# Designing a nanobody against a Pichia GSKIP domain

The target is a GSKIP domain-containing protein from the yeast Pichia, possibly just one domain of it. The site is a largely helical surface that mixes aromatic, aliphatic and charged side chains.

Target sequence: MSEVFCLKEYQFIVDNYTKLKYLEPLITKIELVKSDHSSSHLKVTWIEQVSERVFVDHEGWYVNPSEKYPTFEALAMKRSGGYHVKWGEALTERLNELDQLESD

Starting binder, a nanobody: QVQLQESGGGLVQAGGSLRLSCAASEHIFGSAYTGWFRQAPGKEREFVAAIYLANGSTYYADSVKGRFTISRDNAKRTQYLQMSSLKPEDTAVYYCAAISAYRGSILNIRGVYWGQGTQVTVSS

Numbering runs sequentially along each chain rather than following an antibody scheme. All structures and outcomes here are computed predictions, and no binding is measured. Each design makes replacements in the binder and is compared with the incumbent, the best design so far.

## Design 1

Are Y33V and I106R bad news for binding?

Prediction: Yes, very bad news; no reliable pose emerges. In the incumbent, Tyr33 in CDR1 and Ile106 in CDR3 both rest on target Trp87, and Ile106 also meets target Leu91. Valine shortens one contact residue, while arginine probably brings charge into a greasy patch.

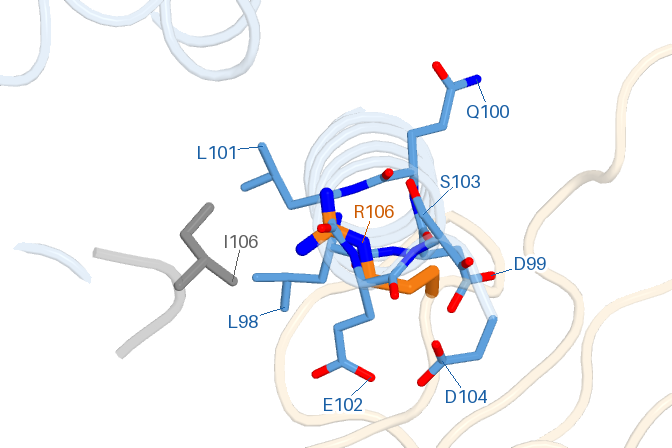
I106R laid onto the earlier pose near target Leu98 to Asp104, with the old side chain gray, the new one orange and target residues blue. Here and below, any dashes link polar atoms that lie close in one sampled model; the text counts only contacts that most of the models share.

## Design 2

True or false: N108F and G111A would cost the binder some binding.

Prediction: False; it gains binding and becomes the incumbent. In CDR3, Asn108 has no stable partner, whereas Phe108 lies against target Phe12. Ala111 makes no lasting contact, and neighboring contacts rearrange. The aromatic pairing is a plausible cause, though neither replacement is tested alone.

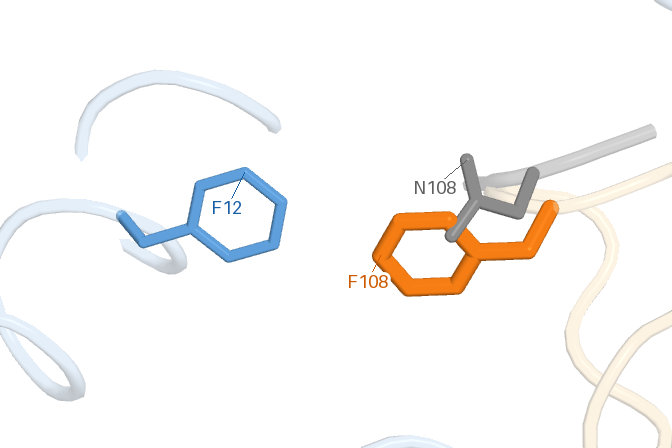
N108F beside target Phe12.

## Design 3

Do S105H and I106L improve binding?

Prediction: No, a large regression. His105 still hydrogen-bonds to target Glu73, through the target's backbone. Leu106 keeps target Trp87 and Leu91 but loses Tyr22, Leu23 and Ala90, and the pose shifts. Isoleucine's branching may fit this pocket better.

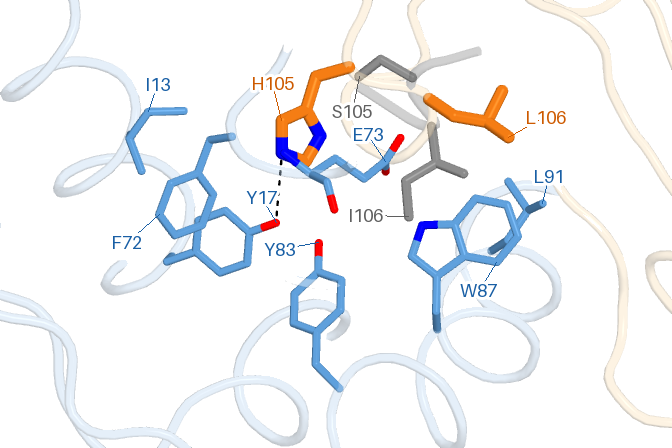
I106L and S105H near target Glu73, Trp87 and Leu91.

## Design 4

Do Y59L, I106K and L107H spell trouble for binding?

Prediction: Yes, serious trouble; the binder cannot be placed with confidence. Tyr59 in CDR2 normally covers target Met77, His84 and Trp87, while Leu107 meets target Phe12, Asn16 and Leu23. Losing a ring and making two hydrophobic CDR3 residues polar probably undermines the interface.

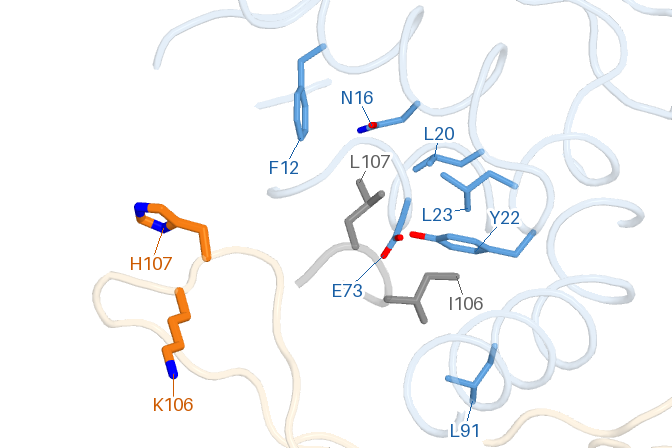
I106K and L107H laid onto the earlier pose near target Phe12, Leu23 and Leu91.

## Design 5

True or false: A54S, L107F and A111G would weaken binding.

Prediction: True, binding is lost. Binder positions 54 and 111 have no steady partners before or after. Phe107 trades target Phe12 and Leu23 for Leu20, and Ile106 loses its backbone hydrogen bond to target Glu73. The bulkier ring may displace the loop.

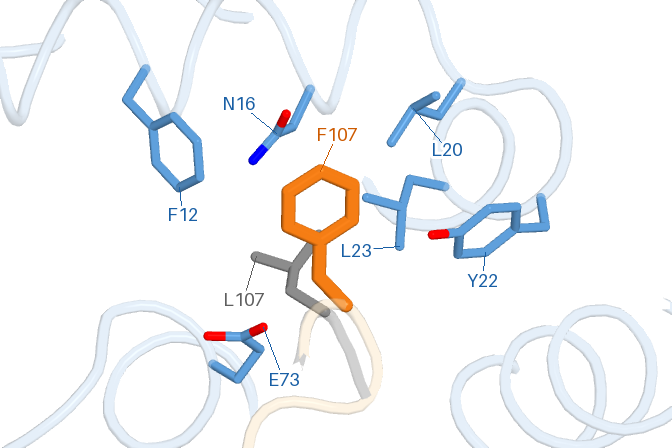
L107F among target Phe12, Asn16, Leu20 and Leu23.

## Design 6

Does the N55D, S105L, I109A variant represent an improvement in binding?

Prediction: Yes, and it becomes the incumbent. Leu105 swaps serine's hydrogen bond to target Glu73 for packing against Thr71 and Glu73. Ala109 gives up target Leu98 but gains a backbone hydrogen bond to Arg94. Asp55 makes no steady contact.

The pose also shifts. Binder Tyr102 reaches target Phe12, and binder Arg103 forms a salt bridge with target Glu9. Leu107 now fills the target pocket of Leu23, Trp87, Ala90 and Leu91 previously held by Ile106. The gain may come from this reseating as a whole.

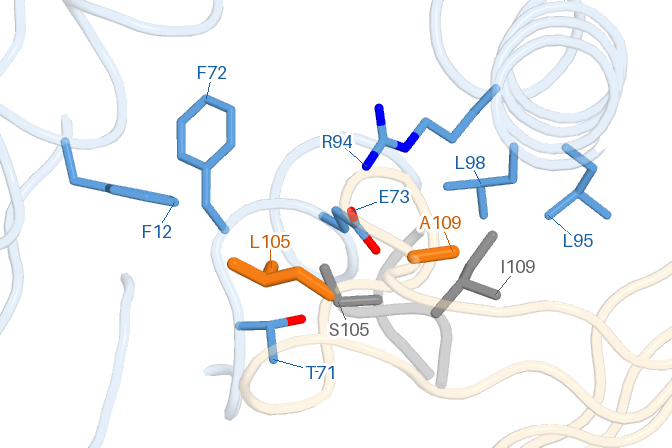
I109A and S105L near target Thr71, Glu73, Arg94 and Leu98.

## Design 7

Are Y59F, I99Y and F108L bad news for binding?

Prediction: Yes, very. Phe59 keeps tyrosine's partners, and Tyr99 in CDR3 adds target Leu91 to Leu95. However, Leu108 loses target Leu23, and framework Trp114 loses its hydrogen bond to target Asp99. These modest changes do not fully explain the drop.

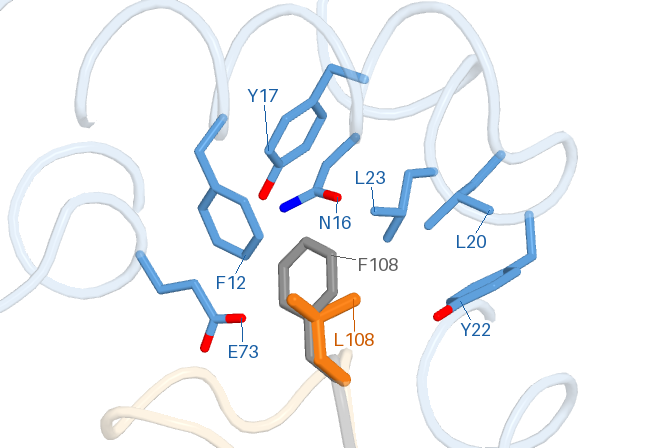
F108L near target Phe12, Asn16 and Leu23.

## Design 8

True or false: I99H, Y102L and L107I would cost binding.

Prediction: True, and heavily; no trustworthy pose remains. Histidine puts a polar ring where Ile99 meets target Leu95, and Leu102 removes an aromatic partner of target Phe12. Isoleucine branches closer to the backbone than Leu107 and may fit its pocket poorly.

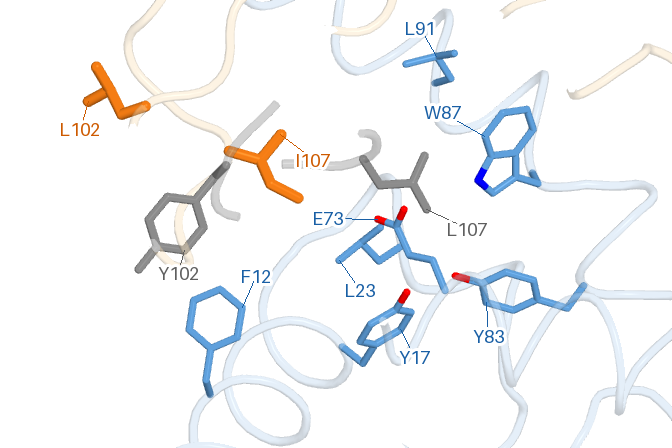
L107I and Y102L laid onto the earlier pose near target Phe12, Leu23 and Trp87.

## Design 9

Do R103H, G104D and L107D make a stronger binder?

Prediction: No, a far weaker one, without a dependable pose. Histidine is a poor substitute for arginine opposite target Glu9. Gly104 grazes target Glu73, which could repel an aspartate, and Asp107 would bury charge in leucine's hydrophobic pocket.

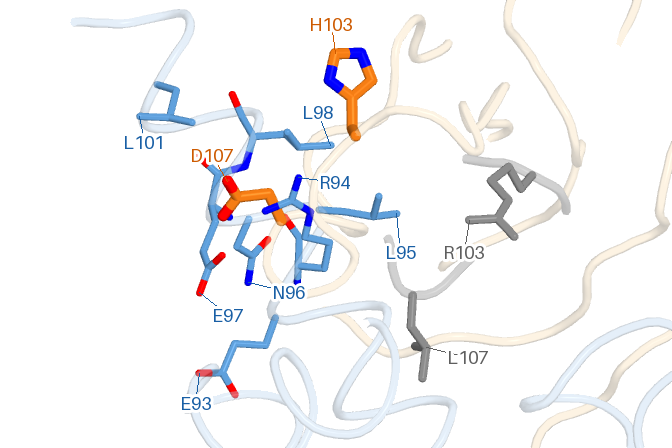
L107D and R103H laid onto the earlier pose near target Arg94, Leu95 and Leu98.

## Design 10

Would L107I, F108L and A109G harm binding?

Prediction: Yes, severely; the pose becomes uncertain. Together they reshape the pocket residue, shrink the ring against target Phe12 and probably loosen the backbone that bonds to target Arg94. Even conservative replacements may add up.

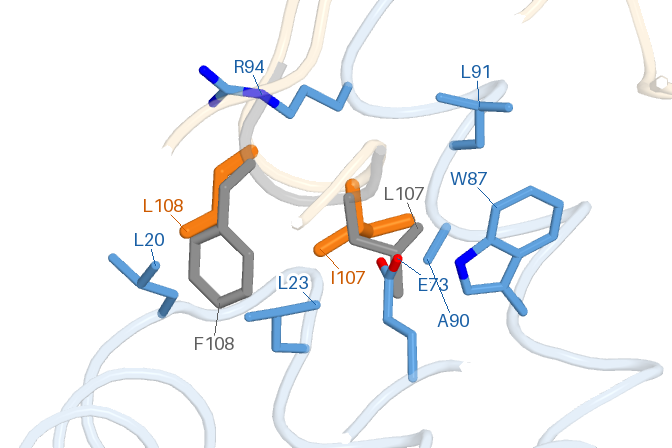
L107I and F108L near target Leu23, Trp87 and Leu91.

## Design 11

True or false: Y102V and R103N would reduce binding.

Prediction: True, by a wide margin. Val102 no longer reaches target Phe12, and Asn103 loses the salt bridge to target Glu9, merely brushing Thr71. New framework contacts, including binder Arg45 with target Asp99, apparently do not compensate.

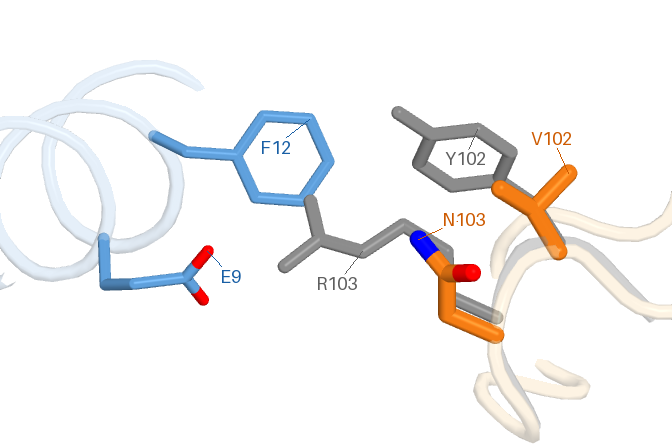
R103N and Y102V near target Glu9 and Phe12.

## Design 12

Is the Y59F, Y102L, R103G variant an improvement in binding?

Prediction: No, a steep regression. Phe59 retains target Met77 and Trp87, but the links from binder positions 102 and 103 to target Phe12 and Glu9 vanish again. The pose shifts and Leu107 slips off target Leu23, suggesting that this pair helps anchor CDR3.

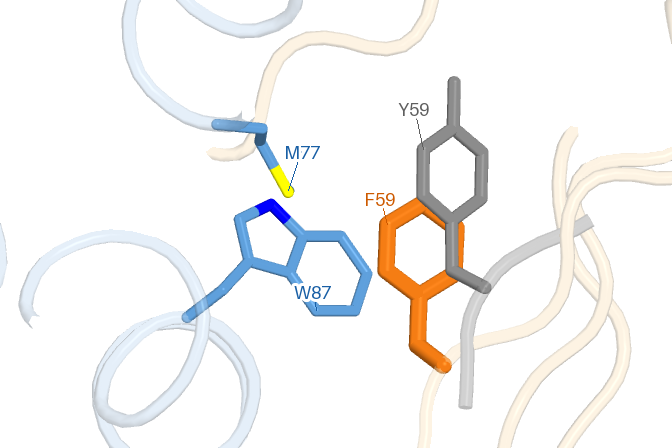
Y59F beside target Met77 and Trp87.

## Design 13

Are G104R, L107Y and V112F bad news for binding?

Prediction: Yes, very bad news, with no convincing pose. All three enlarge CDR3 residues: Gly104 near target Thr71, Leu107 in its pocket, and Val112 against target Leu95 and Leu98. Crowding is a likely cause.

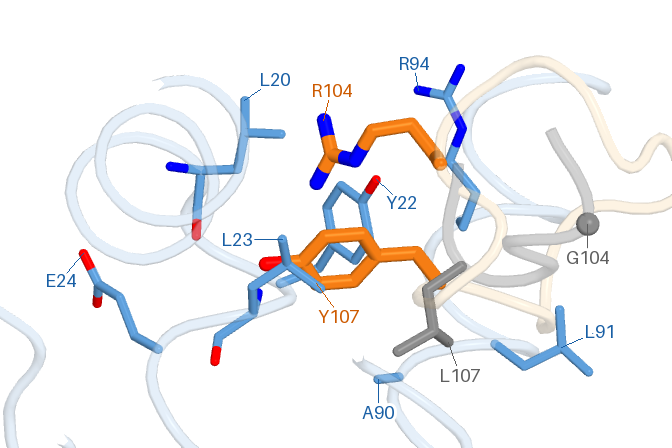
L107Y and G104R laid onto the earlier pose near target Tyr22, Leu23 and Leu91.

## Design 14

True or false: F29S, G30S and S100E would cost some binding.

Prediction: False; binding improves, and this becomes the incumbent. Positions 29 and 30 in CDR1 and 100 in CDR3 have no steady target contact before or after, so contacts do not explain the gain.

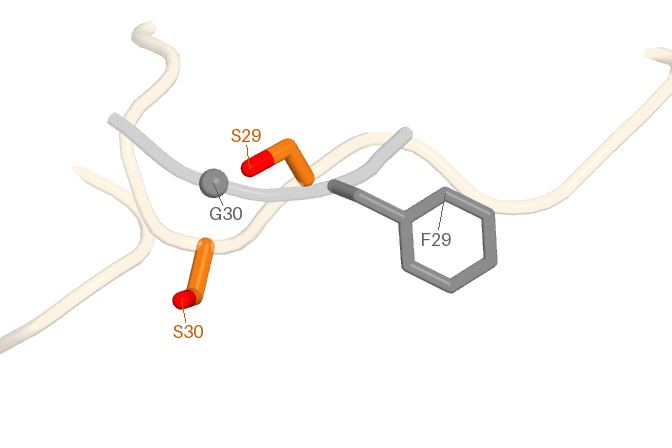
F29S and G30S, with no target residue close enough to draw.

## Design 15

Do Y59G, Y102D and A109E improve binding?

Prediction: No, binding falls sharply and the placement is unreliable. Glycine removes the ring covering target Met77 and Trp87, and aspartate replaces the ring on target Phe12. Glutamate might pair with target Arg94 but could be too large for alanine's place.

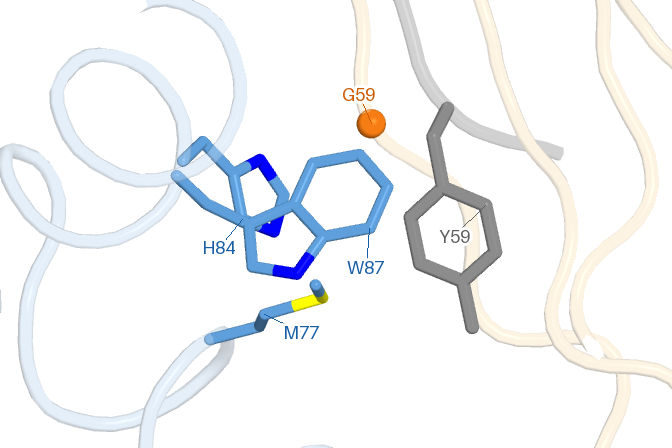
Y59G near target Met77, His84 and Trp87.

## Design 16

Do R103F and F108M hurt binding?

Prediction: Yes, greatly. Phe103 abandons target Glu9 for Phe12, which binder Tyr102 no longer touches. Met108 keeps target Asn16 and gains Leu20 but loses Phe12, Tyr17 and Leu23. A flexible chain seems to cover this patch less well than a ring.

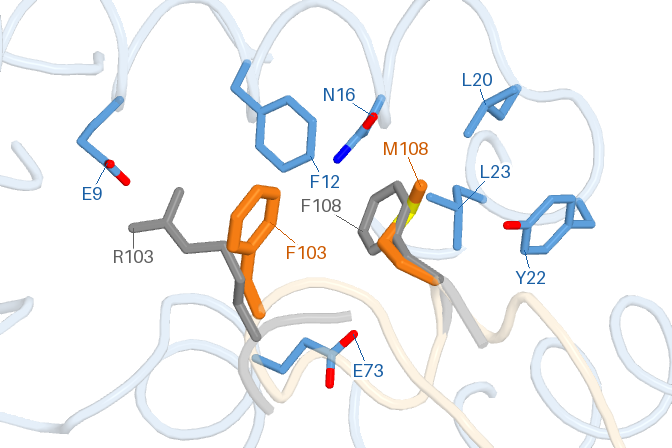
R103F and F108M near target Glu9, Phe12, Asn16 and Leu20.

## Design 17

True or false: I106M and A109Q would lower binding.

Prediction: True, much is lost. Met106 preserves isoleucine's contacts, while Gln109 trades the backbone bond to target Arg94 for packing on Leu95. Binder Ile99 and Val112 lose target Leu95 and Leu98 respectively, so the longer glutamine may push its neighbors away.

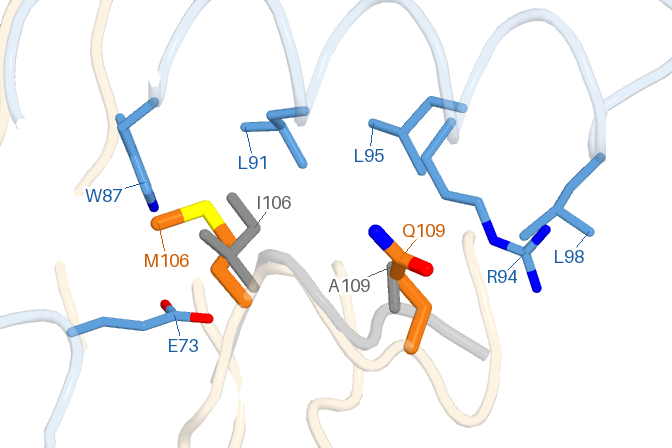
I106M and A109Q near target Trp87, Leu91, Arg94 and Leu95.

## What this target wants

Design 14 is the best overall, with a confidently modelled interface and far better predicted binding than the start. It carries F29S, G30S, N55D, S100E, S105L, N108F, I109A and G111A.

Final sequence: QVQLQESGGGLVQAGGSLRLSCAASEHISSSAYTGWFRQAPGKEREFVAAIYLADGSTYYADSVKGRFTISRDNAKRTQYLQMSSLKPEDTAVYYCAAIEAYRGLILFARAVYWGQGTQVTVSS

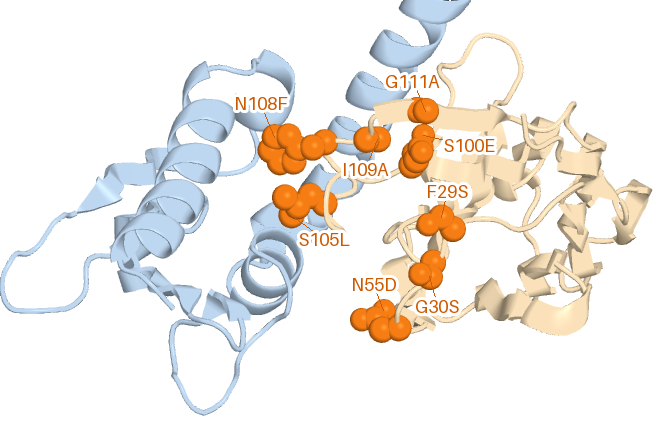
The final complex, with the target pale blue, the binder pale orange and side chains that differ from the start as orange spheres.

The predictions favor a hydrophobic CDR3 core of precise shape: Leu105 against target Thr71 and Glu73, Ile106 on target Trp87 and Leu91, Leu107 in the adjoining pocket, and aromatic Phe108 over target Phe12, Tyr17 and Leu23. The backbone of this stretch hydrogen-bonds to target Tyr22 and Glu73.

Around the core, they favor an aromatic Tyr102 on target Phe12, a positive Arg103 opposite target Glu9 and a small Ala109 beside target Arg94. Binder Phe37, Phe47, Tyr59, Ile99, Val112 and Trp114 supply nonpolar cover along the target helix from Trp87 to Asp99.

They disfavor charge or reshaping at binder positions 106 and 107, losing the rings at 102 and 108 or the arginine at 103, and long side chains at 104 or 109. Because replacements always come in groups, these preferences remain inferences.